Reshaping a minibinder against hypoxanthine phosphoribosyltransferase

The target is hypoxanthine phosphoribosyltransferase from Gemmataceae: MEILIPAEAIAARLDELAEEITRCYRDTPVTVVGILNGSLMFVADLIRRIRLPLRVGFLTASSYRGSATRPGKLEIRDESLPDLTARHVLLLDDILDTGKTLTRVVAHLLDRGAESVKVGVLLRKLGRQEVPFEPDFVAFTIPNRFVVGYGLDHDDEYRHLPYIAALDEATEKGGYVAPAS

The starting binder has 69 residues: GAARVMRELRRQAHETHREVRRAAEERGLEALLVGEEPLDDERLRIQILVFDADDDLVERIIIELRRQR

In silico complex, binder last:
Amino acid sequence: MEILIPAEAIAARLDELAEEITRCYRDTPVTVVGILNGSLMFVADLIRRIRLPLRVGFLTASSYRGSATRPGKLEIRDESLPDLTARHVLLLDDILDTGKTLTRVVAHLLDRGAESVKVGVLLRKLGRQEVPFEPDFVAFTIPNRFVVGYGLDHDDEYRHLPYIAALDEATEKGGYVAPAS
Amino acid sequence: GAARVMRELRRQAHETHREVRRAAEERGLEALLVGEEPLDDERLRIQILVFDADDDLVERIIIELRRQR
């Protein structure tokens, strides 16, 4: 296991990212929607830094049981979300990989009546995108490695680690890039 | 005002999406409305992505809506 992003780097970057988000929305109330379980730590730490009126809710998005053999079958469970009608939504997820899940969740939230949907991700993985999807906020860009920690899991383990680490055998050691504030 | 115009444009966006979705479904495709971005008080840009049965993107549609007169 190789630590890619230490806890102190995450904390520092979230301070900067929260400022970017606060400036982007100015005085507009925001409804934050996290995609569980992976976004748990990201949402919890980020919302306590954002200086805006906020509502917070969560949804899950997973392959539908019994139909996991077809790409694009996505079950979204969002019964606990606050009313999204005419709300400005900030959708938070742990990692942007292919972009297909995020694309479908964005479409879902717009269909639920959101006035706008912007997307923030903790991690953007290089070389994996399959759709023309651009997140509005990115905490870190990482190489194409298998990562755990800070909400990210392998078989539901490691989510609690206060840092992000690579589990894969490195065929090529990579670092991370945080956008300048 | 501007709020009334934008409400009308969002109604048009949903109508447009429904039309595109219906046409896509006749071809075995899925059309998702994934963006609604006000350009100004009188214009709304929408983005619809069209996917095939293998969840591959086959078309990206960008439409700029303006108020009807």
């Amino acid at each position: 296991m190789e630590i890619l992003i230490p806890a102190e780097a995450i904390a520092a970057r979230l301070d900067e990212l929260a400022e970017e988000i606060t400036r982007c929305y100015r005085d507009t109330p925001v409804t934050v929607v996290g995609i569980l379980n992976g976004s748990l730590m990201f949402v919890a730490d980020l919302i306590r830094r954002i200086r805006l009126p906020l509502r917070v809710g969560f949804l899950t998005a997973s392959s539908y049981r019994g139909s996991a053999t077809r790409p694009g079958k996505l079950e979204i469970r969002d019964e606990s979300l606050p009313d999204l009608t005419a709300r400005h939504v900030l959708l938070l997820d742990d990692i942007l990989d292919t972009g297909k899940t995020l694309t479908r969740v964005v479409a879902h939230l717009l269909d639920r009546g959101a006035e706008s949907v912007k997307v923030g991700v903790l991690l953007r993985k290089l070389g994996r995108q399959e759709v023309p999807f651009e997140p509005d906020f990115v905490a870190f860009t990482i190489p194409n490695r298998f990562v755990v920690g800070y909400g990210l899991d392998h078989d539901d383990e490691y989510r609690h680690l206060p840092y992000i680490a690579a589990l894969d055998e490195a065929t090529e050691k990579g670092g991370y890039v945080a956008p300048a504030s | 005002g501007a709020a009334r115009v934008m409400r009308e444009l969002r109604r048009q966006a949903h109508e447009t999406h429904r039309e595109v979705r219906r046409a896509a479904e006749e071809r075995g495709l899925e059309a998702l409305l994934v963006g609604e971005e006000p350009l100004d008080d009188e214009r709304l840009r929408i983005q619809i992505l069209v996917f095939d049965a293998d969840d591959d993107l086959v078309e990206r549609i960008i439409i700029e809506l303006r108020r009807q007169r």

The site runs along a target helix bearing K100, T103, R104 and A107, and takes in nearby loop residues, including P71, G72, E115, V131 and P132. It offers both charged groups and nonpolar surface, which the binder meets mainly with its strands and a loop. All structures and binding effects described here are computed, not measured.

Round 1 tries L57T, and the predicted effect on binding is unfavorable. In the starting design, binder loop residue L57 rests against the target's P132. With threonine, the binder can no longer be placed reliably on the target. A shorter, more polar side chain probably covers the proline ring less well. The starting design remains the running best.

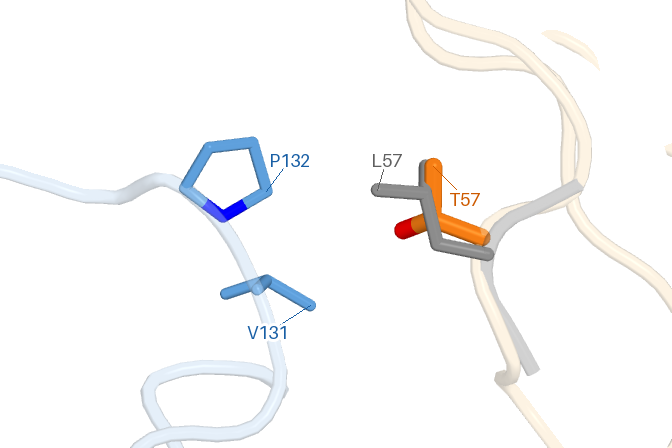
L57T laid onto the earlier design's pose near target V131 and P132, with the old side chain gray, the new one orange and target residues blue. Each close-up shows one of several predicted models, with close polar atoms joined by dashes; the discussion ignores those that don't recur across predictions.

In round 2, the binder carrying L49F shows a predicted gain in affinity over the running best. On the binder's second strand, L49 only grazes the target's T103 and P132. Phenylalanine settles against both and also reaches V131, suggesting that the larger ring fills space that leucine leaves open. L49F is carried forward.

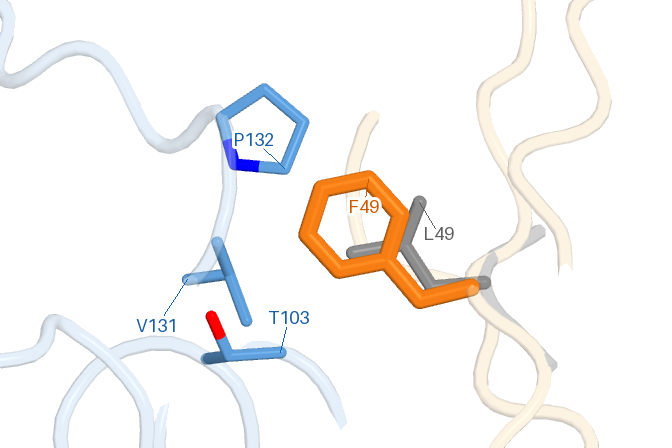
L49F beside target T103, V131 and P132.

Round 3 brings E30M and a steep decline in predicted affinity. E30, on the binder's first strand, forms a salt bridge with the target's R104. Methionine is similar in length but uncharged, and it merely brushes the arginine. The lost charge pairing is the likely cost, and E30 stays.

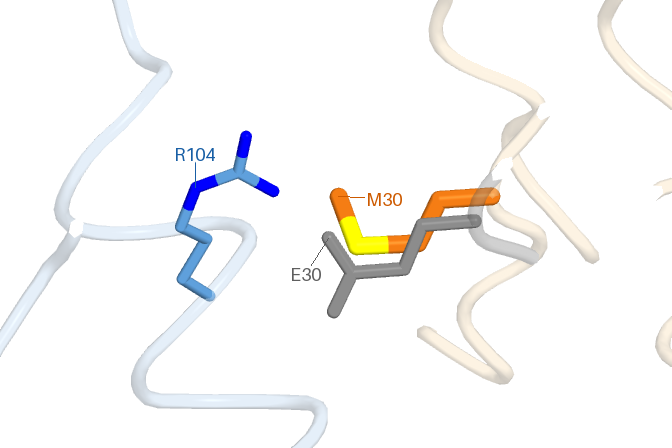
E30M beside target R104.

In round 4, E30Y yields a binder expected to grip the target less firmly than the running best. Tyrosine also gives up the salt bridge to target R104, but it leans on target P71. That contact may explain why the loss is smaller than with methionine. Neither neutral side chain makes up for the acid, so E30 is retained.

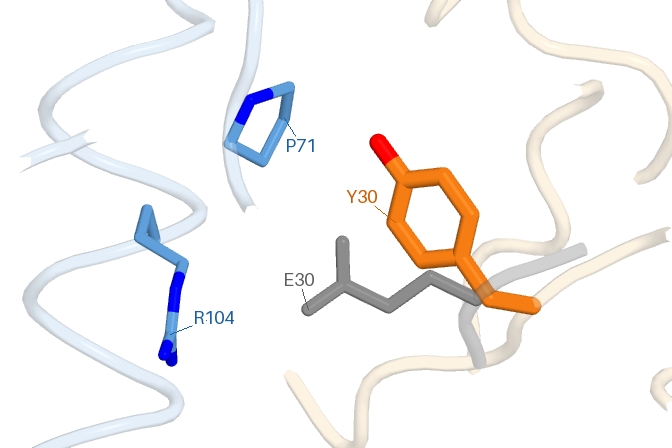
E30Y with target P71 and R104.

Round 5 tests L33A, which is predicted to be detrimental to binding. At this position on the binder's first strand, leucine and alanine alike make only glancing contact with the target's A107 and L110, so the contacts do not explain the drop. Leucine may help support the binder's own structure, and it is kept.

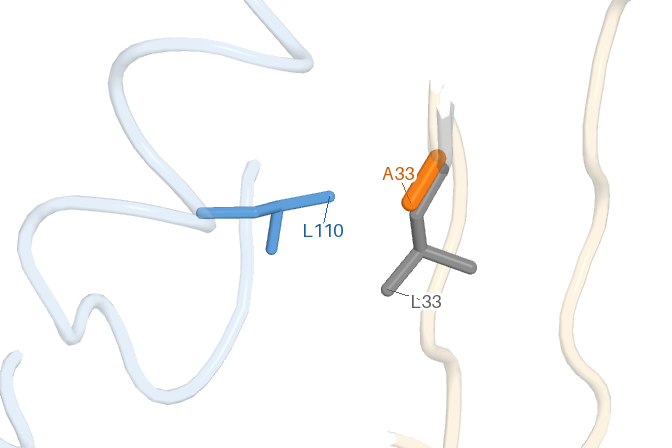
L33A near target L110.

Round 6 looks at L57F, and the prediction is that it enhances binding. In the running best, leucine lies against the target's V131 and P132, and phenylalanine keeps those partners. Elsewhere, binder F49 gains contact with target F133, while binder V34 loses contact with target T103. The broad ring may fit the valine and proline better, though the small rearrangement could also contribute. L57F joins L49F in the running best.

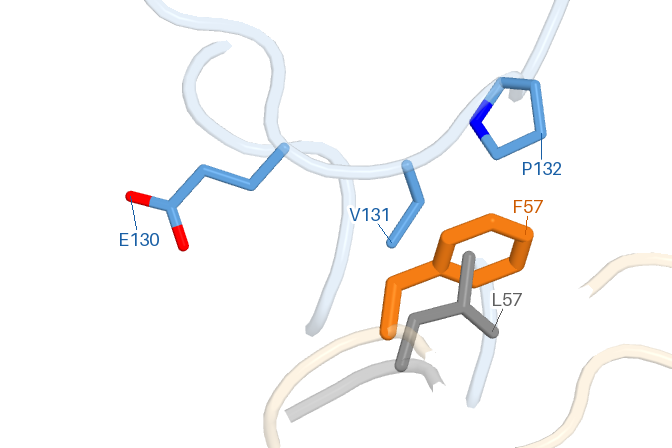
L57F with target E130, V131 and P132.

For F57A in round 7, the computed effect is strongly unfavorable. Alanine removes the ring that covers the target's V131 and P132, and the binder is left without a dependable modelled position. Together with the threonine result, this suggests that the loop needs nonpolar bulk here. F57 stays.

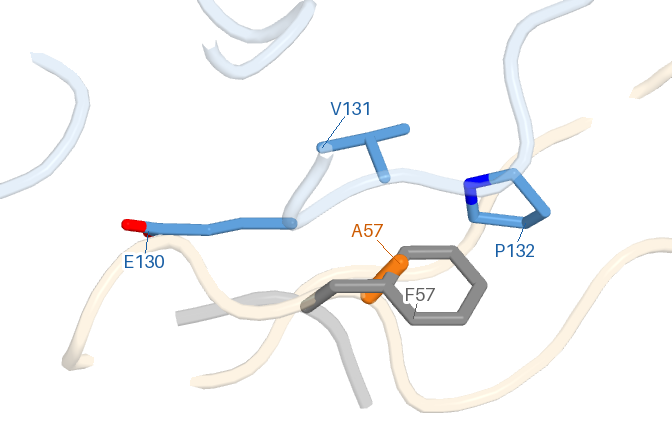
F57A with target E130, V131 and P132.

In round 8, the binder carrying R10D shows essentially no change in predicted affinity. R10, on the binder's first helix, lies along the target's E115, forming a salt bridge with its side chain and a hydrogen bond to its backbone. Aspartate makes no lasting contact with the target. Those interactions apparently add little overall, perhaps because water competes for them. The running best keeps R10.

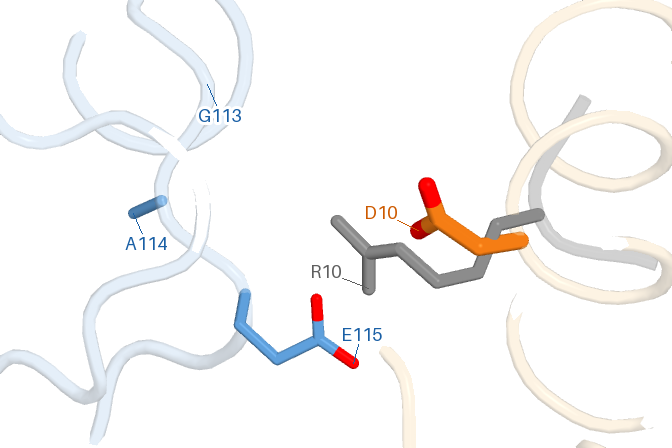
R10D near target G113, A114 and E115.

Round 9 brings L32D and a sharp fall in predicted affinity. L32, on the binder's first strand, nestles against the target's R104 and A107. Aspartate still touches A107 and forms a salt bridge with R104, while binder V34 and F51 pick up contacts with target T103 and R104, respectively. Even so, stripping water from a charge in this snug spot probably costs more than the new interactions repay. L32 is retained.

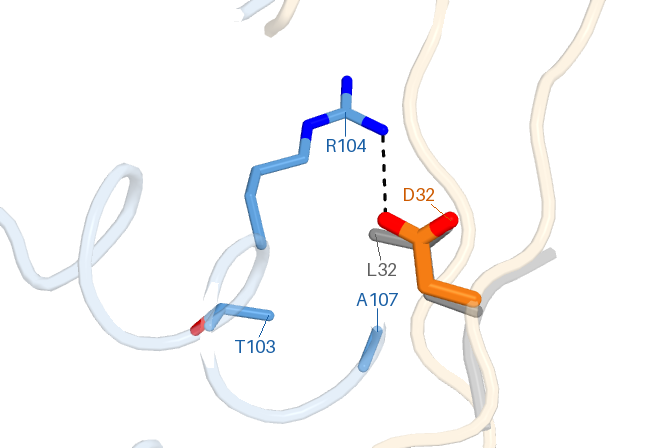
L32D among target T103, R104 and A107.

In round 10, D52S yields a binder expected to hold the target about as firmly as the running best. Neither side chain at this binder loop position engages the target consistently. The salt bridge between binder D56 and target K100 disappears, which suggests that this pair is not essential. The change is not carried forward.

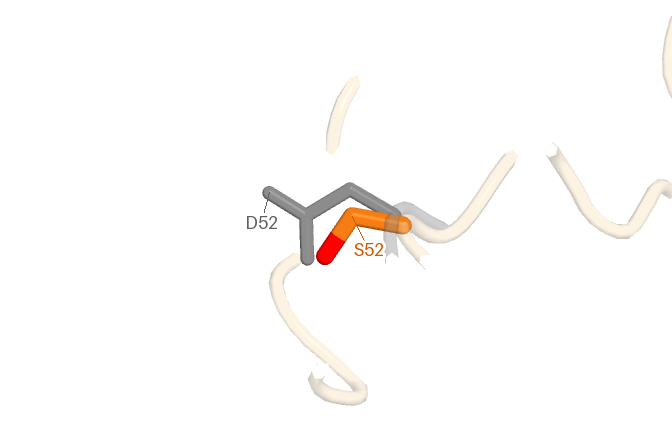
D52S, with no target residue close enough to be drawn.

Round 11 tests F57H, which is predicted to be highly detrimental. Phenylalanine sits against the target's V131 and P132, whereas with histidine the modelled arrangement of the complex becomes uncertain. Histidine is aromatic too, but smaller and much more polar, so a ring alone does not seem to be enough. F57 remains.

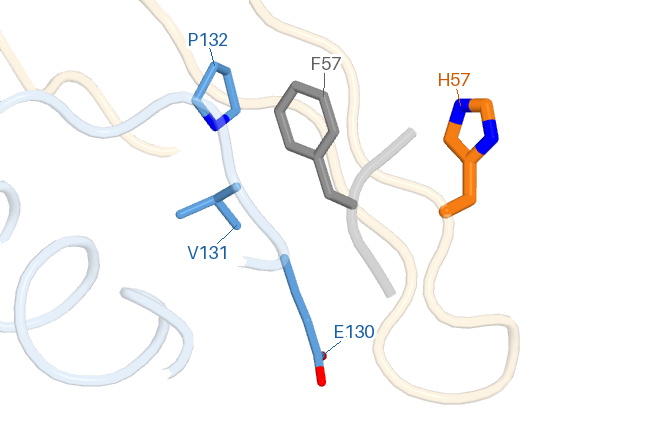
F57H laid onto the earlier design's pose near target E130, V131 and P132.

Round 12 looks at L33M, which is predicted to do little or nothing to binding. Like leucine, methionine only skims the target's A107 and L110. Its long, flexible, nonpolar side chain may supply something that alanine cannot, but it brings no advantage, and L33 stays.

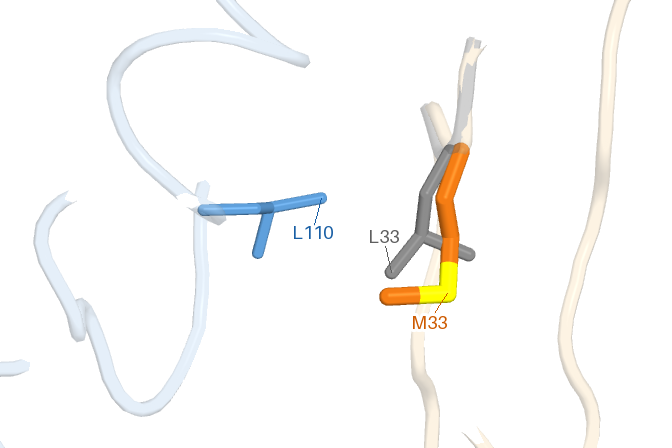
L33M near target L110.

For E36N in round 13, the computed effect is favorable. E36, on the binder's first strand, has no stable partner on the target. Asparagine makes a hydrogen bond to the backbone of target E115. Its amide can donate a hydrogen bond, which a charged glutamate cannot, and the change also removes a negative charge near an acidic target residue. Either may help. E36N is added to the running best.

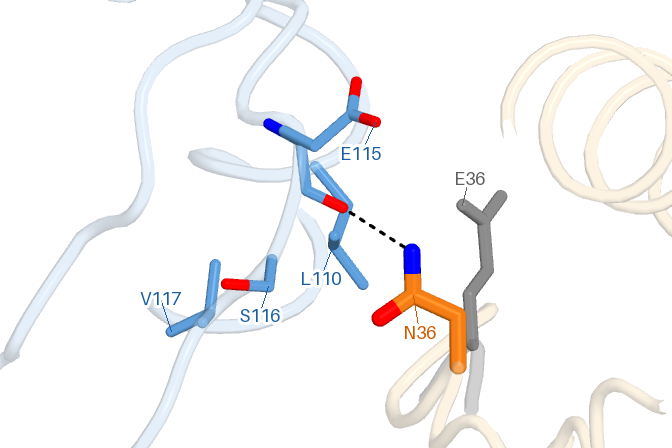
E36N with target L110, E115, S116 and V117.

In round 14, the binder carrying D55N shows about the same predicted affinity as the running best. Binder loop residue D55 forms a salt bridge with target R104 and a backbone hydrogen bond to target K100. Asparagine keeps the backbone bond, trades the salt bridge for a hydrogen bond to R104, and fits against target P71 and G72. These contacts seem to compensate for the missing charge. D55 is kept.

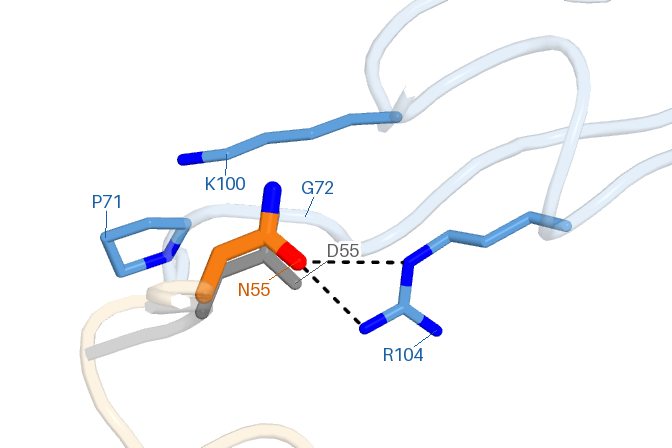
D55N with target P71, G72, K100 and R104.

Round 15 brings R10E and a decline in predicted affinity. The arginine's interactions with target E115 give way to a negative charge close to that glutamate. Since aspartate also loses those interactions without a penalty, repulsion is the likelier cause: the longer glutamate seems to carry its charge nearer to E115. R10 stays.

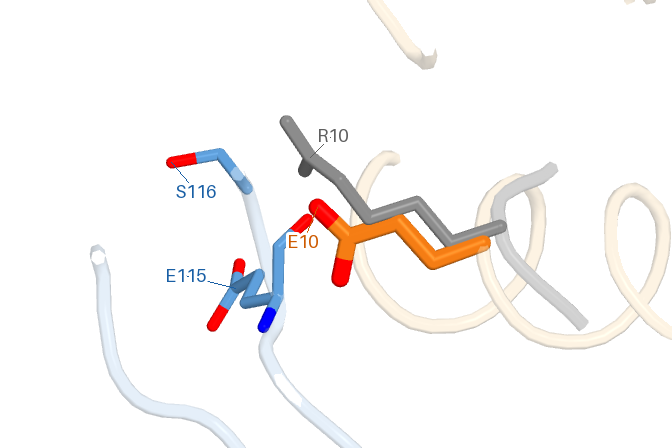
R10E near target E115 and S116.

In round 16, F49Y yields a binder expected to grip about as firmly as the running best. Tyrosine preserves the ring's contact with target T103, V131 and P132. It loses the close fit against target F133 but forms hydrogen bonds to the backbone of P132 and F133. These may just offset the cost of drawing its hydroxyl out of water. F49 is retained.

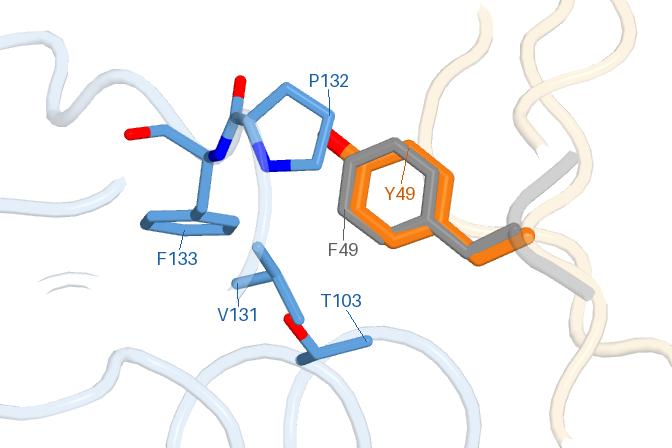
F49Y with target T103, V131, P132 and F133.

Round 17 tests L33I, which is predicted to be detrimental to binding. In the running best, binder L33 now rests against target L110, and isoleucine does the same, so the contacts leave the loss unexplained. With methionine tolerated and alanine not, the position may prefer a long nonpolar side chain that does not branch next to the backbone. L33 stays.

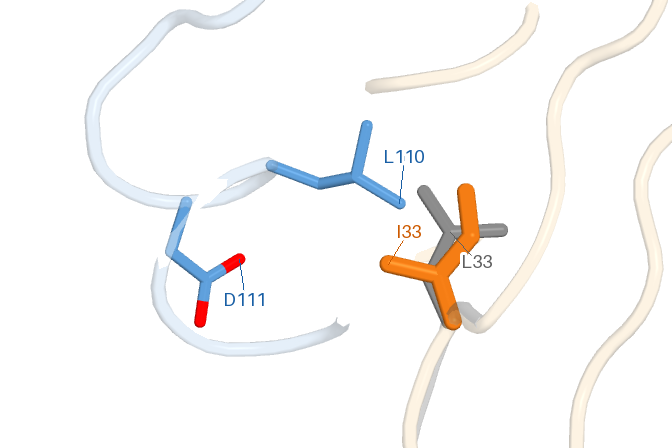
L33I near target L110 and D111.

The best design overall is E36N + L49F + L57F. It is predicted to bind far better than the starting design, and its interface is modelled with confidence.

Its sequence is: GAARVMRELRRQAHETHREVRRAAEERGLEALLVGNEPLDDERLRIQIFVFDADDDFVERIIIELRRQR

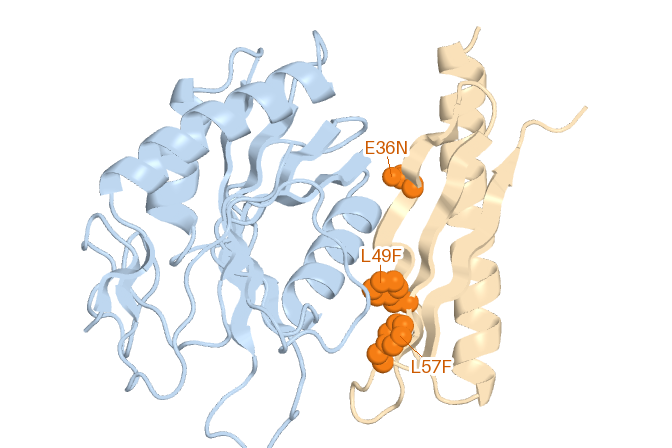
The whole final complex, with the target pale blue, the binder pale orange and the side chains that differ from the start as orange spheres.

The predictions favor broad nonpolar coverage of the target's patch around T103, V131, P132 and F133. Binder position 49 does well with phenylalanine or tyrosine. Position 57 does best with phenylalanine, and small or polar residues are to be avoided there. Binder F51 and R60 also touch this patch, but they are untested.

Along the target helix, the predictions favor an acid at binder position 30 to pair with target R104, and leucine at position 32 against R104 and A107, where aspartate is costly despite its salt bridge. Binder position 55 accepts aspartate or asparagine. Position 33, beside target L110, prefers leucine or methionine to alanine or isoleucine.

Near target E115, the predictions favor a neutral hydrogen bond donor, asparagine, at binder position 36. Binder position 10 can do without its salt bridge, but it should not bring a negative charge close to E115.